The target was an mRNA interferase from a Spirochaetaceae bacterium.

Target sequence: MSASRWNIVFVYLDPVVGREQAGNRPALILSDDAFNQAMEVVTVLPITTLRPGRRVYLNEVLLPVEVSGLERPSIILAHQIRTISQGRIKQVVHQLTDEDTRHACLRAVQVHLGMYP

Starting minibinder sequence: MRELTLAERYDRAFERAVAEISEARRAGASDEELLRIINRHVEAFRSAGEPEAVLPRLQALNIASNLLFKLGREEEGYAVIREYNEVFRAR

Computed backbone of the complex, before any changes:
Amino acid sequence: MSASRWNIVFVYLDPVVGREQAGNRPALILSDDAFNQAMEVVTVLPITTLRPGRRVYLNEVLLPVEVSGLERPSIILAHQIRTISQGRIKQVVHQLTDEDTRHACLRAVQVHLGMYP
Amino acid sequence: MRELTLAERYDRAFERAVAEISEARRAGASDEELLRIINRHVEAFRSAGEPEAVLPRLQALNIASNLLFKLGREEEGYAVIREYNEVFRAR
């Protein structure tokens, strides 16, 4: 299914205020499949291309091409976590299966939301 | 020949740390060995005393925290996160 957890998908993100990601962008589906299958929404982490000199912060995750199915090394932006309509999902690229990267995504969200001891 | 700025020298120092980690990983180093490597670099950036070392320190702490959680050393991982956040707030 296109809305499965850990899928890397292309989504259309509405224009936003400030420095939030917008446009047709890759994103990681993070919401649990019980809800993905029952609701019309999913929660995603937007993904951006890693450019030279870009720092990767503790509320972000480096996403190498060998685990992402994307053409370029990328960064998962836990600080831009969003809930979107499933109708915004345009294409499934890959499903992230690398367990270390999955855990890093959950930690990045945990760090961003202050959910650590 | 132009001189590197202090910020560029610290960026290069972090690039060398990443290269050292990558080379060790390709050579079969354990996560414990990788953690020892990155901790050396964290200490170098921590002790530098220059504002330009703050961003490399944050990047190295990020790597260290991920290794600690992968190794199941959660209390140490949370201590690194706390240092990271303190340094981040102060910059």

The structures and effects on binding described here were predicted rather than measured, and are best read as plausible guesses.

## Mutant 1: L55Y

L55, on helix 3 of the binder, rested against R55 in a target loop. With tyrosine in its place, the design was expected to be a much stronger binder than the starting sequence, and it became the reference, the best design so far and the basis for further mutation.

Y55 kept the contact with target R55, added one with Y57 and formed a hydrogen bond to the backbone of V56. Binder L58 also settled against target Y57, while binder D11 and Q59 lost their interactions with R55, including a salt bridge. The larger ring and its hydroxyl probably gripped the loop well enough to outweigh those losses.

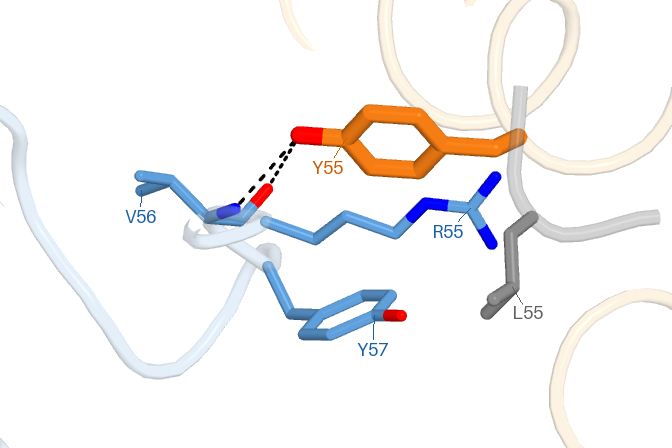
The L55Y mutation, with the old side chain in gray, the new one in orange and target R55, V56 and Y57 in blue. These views use one predicted model apiece and draw its polar contacts as dashes; the discussion ignores those that don't recur across predictions.

## Mutant 2: F69N

Farther along helix 3, binder F69 lay against R107, a helical residue of the target. Its replacement by asparagine was strongly disfavored by the calculation and was not kept. The mutant could not be placed reliably on the target. A flat ring offers an arginine a broad surface to lie on, which a small amide presumably could not supply.

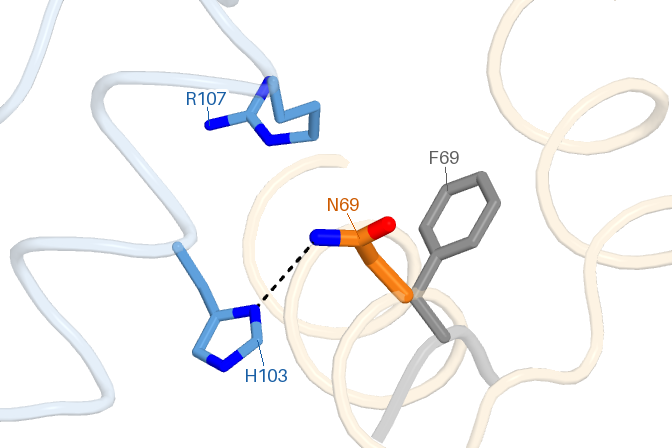
F69N beside target H103 and R107.

## Mutant 3: Y78F

This mutation removed the hydroxyl from Y78 on binder helix 4, a residue that hydrogen-bonded to target Q110 and touched Y116 and P117. The prediction was essentially unchanged, and the reference kept its tyrosine. F78 preserved both ring contacts without the hydrogen bond, suggesting that the bond to Q110 added little.

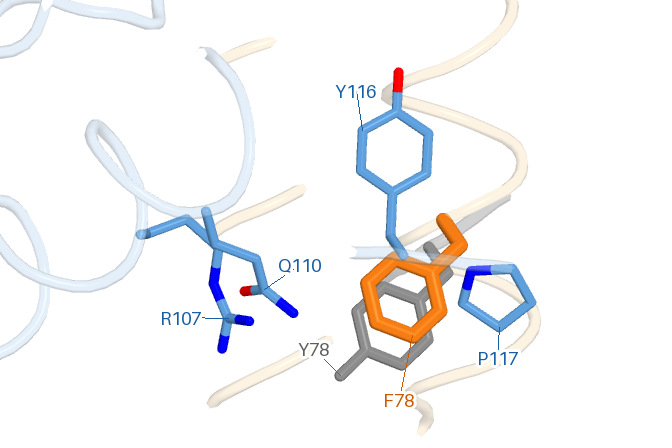
Y78F among target R107, Q110, Y116 and P117.

## Mutant 4: F69V

Valine replaced binder F69, the ring that leaned on target R107. The mutant came out far behind the reference in the prediction. V69 still touched R107, and binder Y84 gained a contact with target Y57, but retaining a nonpolar contact was apparently not enough. Valine has less surface than phenylalanine, and its branching next to the backbone suits a helix poorly; either could have contributed.

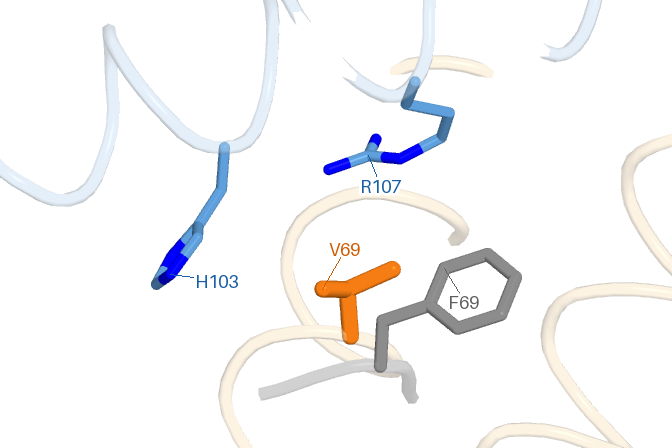
F69V with target H103 and R107.

## Mutant 5: F69K

Binder F69, the neighbor of target R107, was next changed to lysine. A much weaker binder was expected, and phenylalanine stayed. The calculation found no dependable arrangement of the complex. Besides losing the ring, the mutant would have brought a positive charge toward an arginine, a likely further cost.

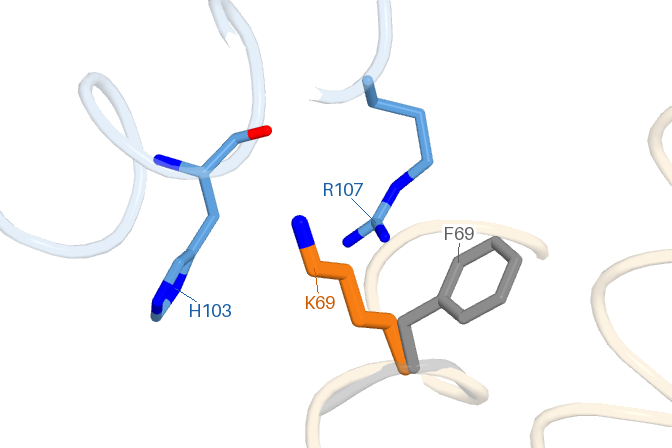
F69K laid onto the pose of the reference, near target H103 and R107.

## Mutant 6: K70E

K70 on binder helix 3 formed a salt bridge with D100 in a target helix, and glutamate reversed its charge. The calculation disfavored the mutation, which was dropped. E70 placed its carboxylate close to that of D100. Repulsion was a plausible cause, although this mutant alone could not separate it from the loss of the salt bridge.

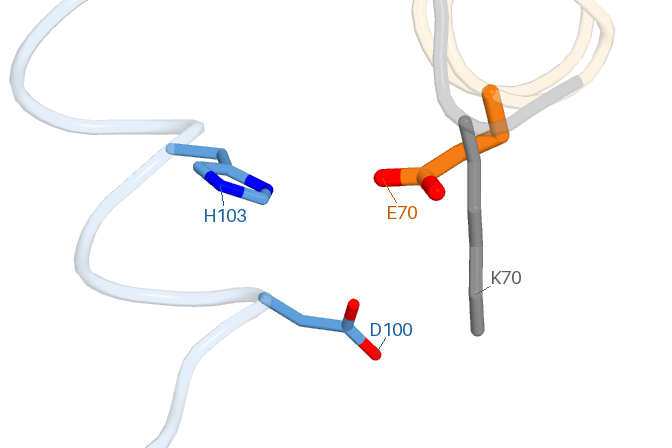
K70E alongside target D100 and H103.

## Mutant 7: I81V

I81 on binder helix 4 sat among the target's L58, V111 and Y116. Shortened by a single carbon to valine, it gave a mutant that fell far behind the reference in the prediction. V81 touched the same residues, so the contacts alone did not explain the result. A hydrophobic patch can reward close filling, and the smaller side chain may have fitted more loosely.

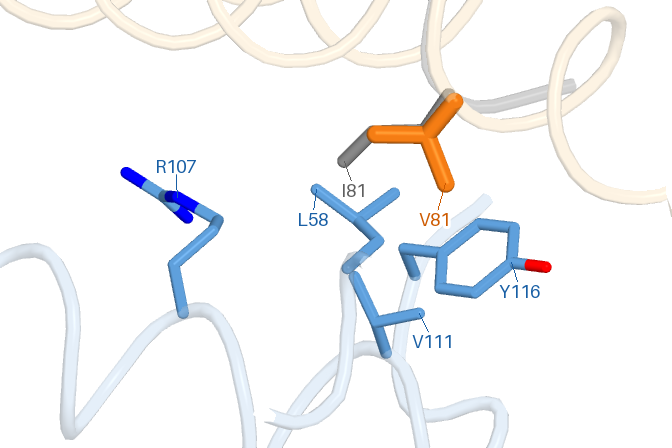
I81V amid target L58, R107, V111 and Y116.

## Mutant 8: S65Q

S65 on binder helix 3 only grazed target L58. Glutamine at this position was favored by the calculation, and S65Q joined L55Y in the reference.

Q65 made fuller contact with target L58 and hydrogen-bonded to R107, as did the adjacent binder residue N66. Glutamine carries a polar amide on a short nonpolar stem, which probably let it span a gap that serine left open between the target's leucine and arginine.

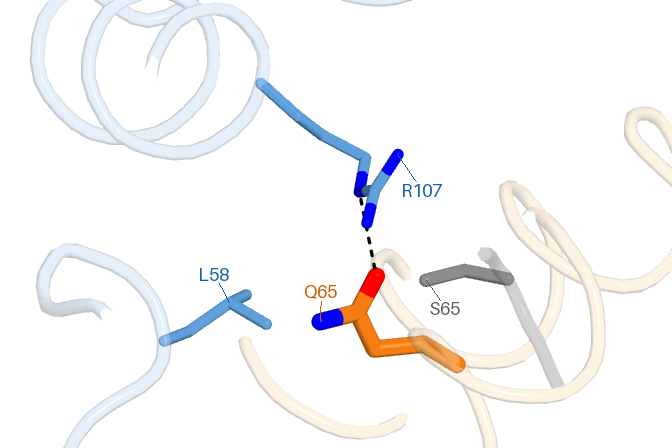
S65Q with target L58 and R107.

## Mutant 9: Y55L

Binder Y55, in contact with target R55 and Y57, was returned to the original leucine, now with Q65 present. The result was expected to be a much weaker binder, so tyrosine remained. L55 reached R55 but no longer Y57. This mirrored the first mutant and indicated that the gain at position 65 could not stand in for tyrosine's broader hold on the loop.

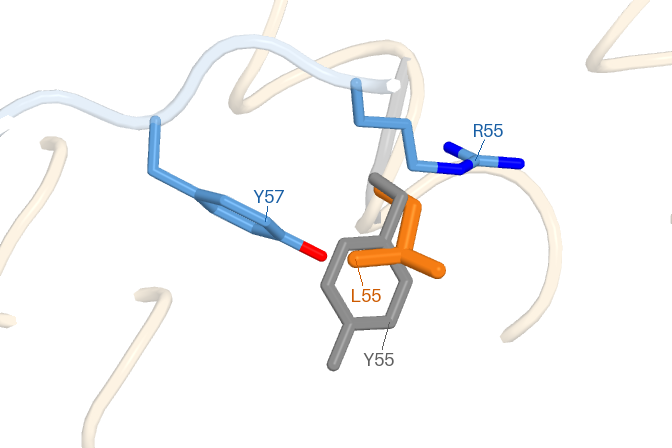
Y55L beside target R55 and Y57.

## Mutant 10: N85V

N85 on binder helix 4, which hydrogen-bonded to target Y116, was changed to valine. The mutant came out ahead in the prediction and became the reference, carrying L55Y, S65Q and N85V.

V85 hardly reached Y116, although binder R82 now lay against that ring. Binder Q65 and N66 lost their hydrogen bonds to target R107, and binder I81 lost touch with target L58. These contacts offered no clear explanation for the gain. Possibly a nonpolar side chain was easier to accommodate here than an amide, which must shed water to enter an interface.

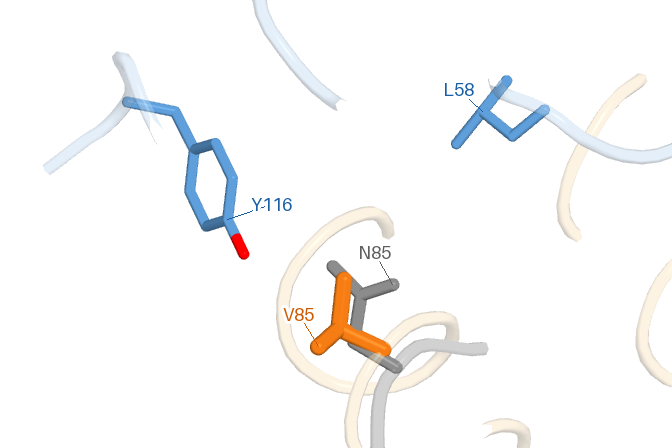
N85V near target L58 and Y116.

## Mutant 11: R82L

Leucine was substituted for R82 on binder helix 4, which touched target Y116 and hydrogen-bonded to the backbone of P117. The prediction put this mutant behind the reference, and arginine was retained. L82 maintained the contact with Y116 but had no side-chain donor for P117. The long reach and polar tip of arginine therefore seemed useful at this end of the target chain.

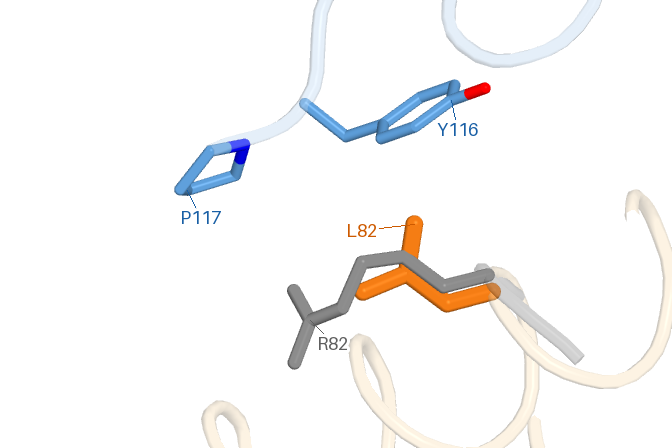
R82L with target Y116 and P117.

## Mutant 12: F88M

F88, near the end of binder helix 4, rested on target Y57. The calculation neither favored nor disfavored methionine here, and the reference was unchanged. M88 also lay against Y57, suggesting that a flexible nonpolar side chain of similar size could serve in place of the ring.

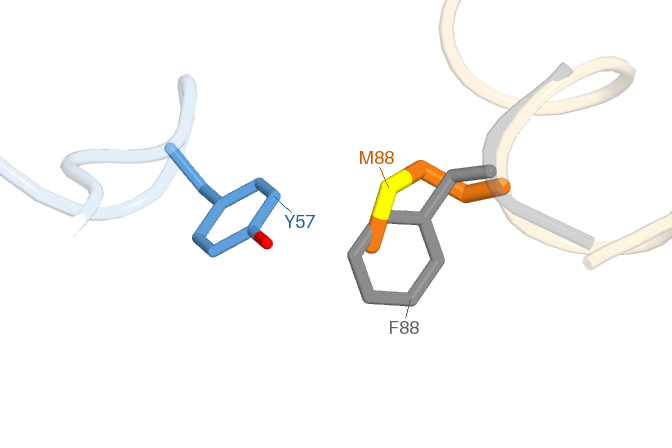
F88M next to target Y57.

## Mutant 13: Y84F

Y84 on binder helix 4 both touched target L58 and hydrogen-bonded to its backbone. Without the hydroxyl, the design was expected to be a much weaker binder and was set aside.

F84 contacted target Y57 and L58 but could not form the backbone bond. Elsewhere, binder Y55 lost its hydrogen bond to target V56, and binder L58 parted from target Y57. Binder Q65 and N66 regained their bonds to target R107, and I81 its contact with target L58, without making up the difference. The hydroxyl probably helped to hold the binder in register with the loop.

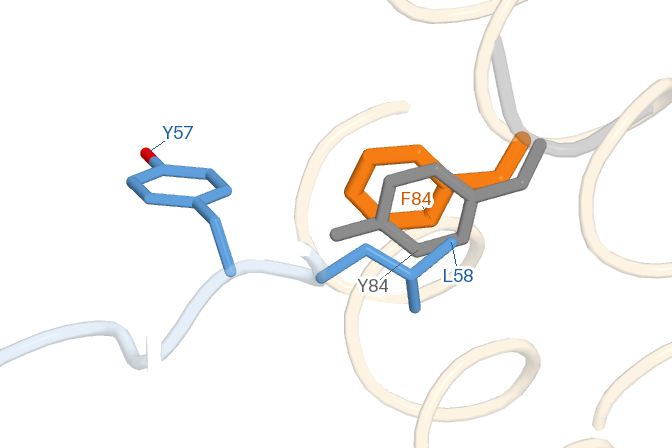
Y84F beside target Y57 and L58.

## Mutant 14: I81K

Binder I81, nestled against target V111 and Y116 in this reference, was mutated to lysine. The calculation heavily disfavored the change, leaving isoleucine in place. No trustworthy bound structure emerged. Burying a charge in a nonpolar patch would be costly, and together with I81V the result suggested a need for both hydrophobicity and a close fit.

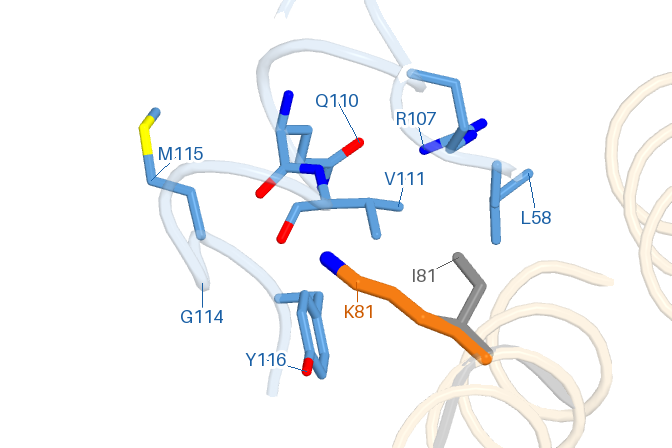
I81K laid onto the pose of the reference, with surrounding target residues including L58, V111 and Y116.

## Mutant 15: Y84L

Leucine took the place of binder Y84, which lay on target L58 and bonded to its backbone. This mutant trailed the reference by a wide margin in the prediction. L84 kept the nonpolar contact but not the hydrogen bond, while binder Q65 recovered its bond to target R107. Since phenylalanine and leucine both lack the hydroxyl, its absence was the simplest explanation for both results.

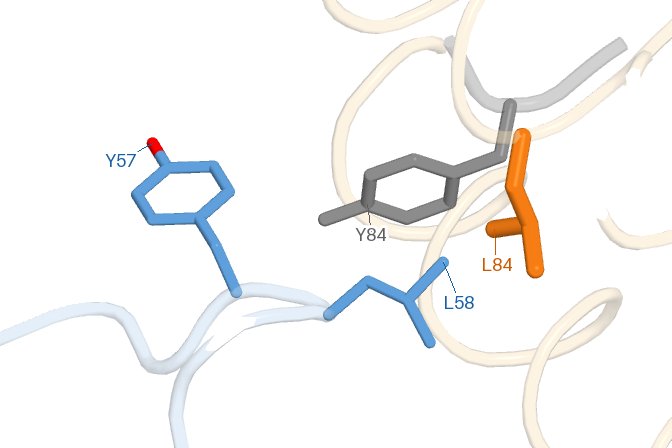
Y84L with target Y57 and L58.

## Mutant 16: K70G

Mutation to glycine removed the side chain of binder K70, the salt-bridge partner of target D100. The mutant came out about level in the prediction, and the reference kept lysine. G70 made no lasting contact with the target. The salt bridge thus appeared dispensable, as ion pairs exposed to water often are, making repulsion the likelier reason for the K70E result.

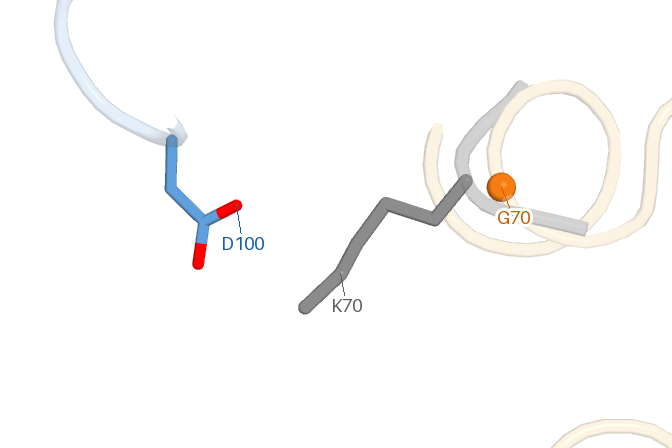
K70G near target D100.

## Mutant 17: F69D

Aspartate was placed at binder position 69, where phenylalanine lay against target R107. The mutant was expected to be a weaker binder and was not carried forward.

D69 formed a salt bridge with R107, and binder Q65 also came against that arginine, while binder Y78 lost its bond to target Q110. The setback was smaller than those of asparagine, valine and lysine, although they had been compared with an earlier reference. An opposite charge may have partly repaid the loss of the aromatic surface.

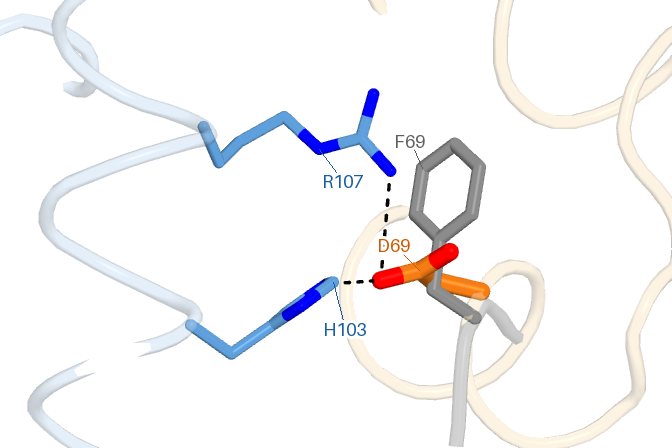
F69D alongside target H103 and R107.

## Mutant 18: Q65W

Binder Q65, which rested against target L58, was enlarged to tryptophan. The calculation strongly disfavored this mutant, and glutamine stayed. W65 lay on target R107 instead of L58. On helix 4, binder Y78 lost its hydrogen bond to target Q110, and binder R82 its contact with Y116. The bulky, rigid ring probably fitted poorly and disturbed the seating of the neighboring helix.

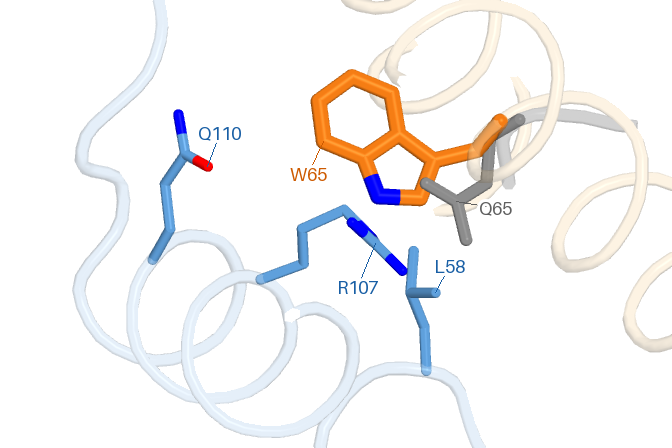
Q65W among target L58, R107 and Q110.

## Mutant 19: K70D

Binder K70, paired with target D100, was changed to aspartate. Predicted binding stayed about the same, and the mutation was not adopted. D70 had no persistent partner on the target. Being shorter than glutamate, aspartate presumably kept its charge away from D100, which would explain why it behaved like glycine.

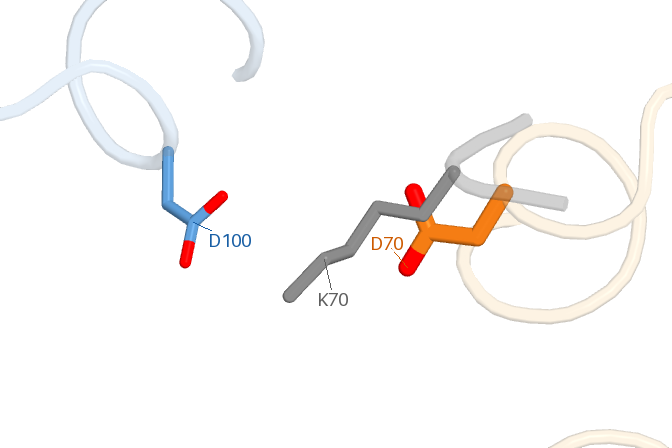
K70D with target D100.

## What the predictions favored

The best design overall was mutant 10, which combined L55Y, S65Q and N85V and was expected to be a much stronger binder than the starting design.

Final sequence: MRELTLAERYDRAFERAVAEISEARRAGASDEELLRIINRHVEAFRSAGEPEAVYPRLQALNIAQNLLFKLGREEEGYAVIREYVEVFRAR

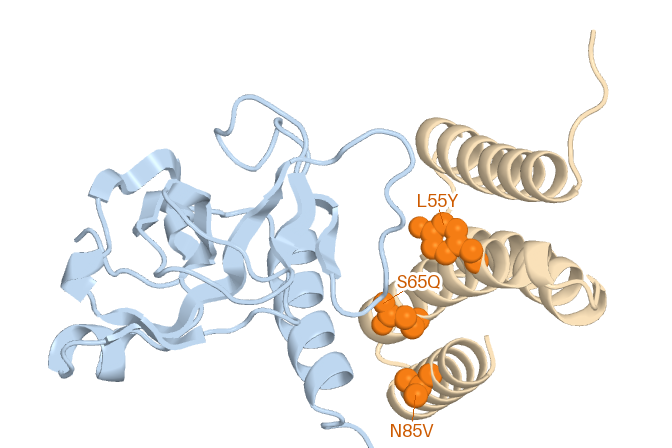
The final complex, with the target in pale blue, the binder in pale orange and the side chains from L55Y, S65Q and N85V as orange spheres.

In the confidently modelled interface, binder helices 3 and 4 met the target loop from R55 to L58, the helical surface around R107 and V111, and the terminal Y116 and P117. At the loop, the predictions favored tyrosines at binder positions 55 and 84, each combining ring contact with a hydrogen bond to the target backbone. They also favored phenylalanine at 69 against target R107, isoleucine at 81 against V111 and Y116, and arginine at 82 reaching the backbone of P117. Glutamine at 65 was preferred to both a smaller and a much bulkier residue, and valine at 85 to asparagine, for less evident reasons.

Other binder positions were more tolerant: 78 accepted phenylalanine, 88 accepted methionine, and 70 did not need its salt bridge. The changes to avoid, according to the predictions, were removing the ring at 55 or 69, removing the hydroxyl at 84, shrinking or charging 81, replacing arginine with leucine at 82, crowding 65, and bringing a negative charge close to target D100.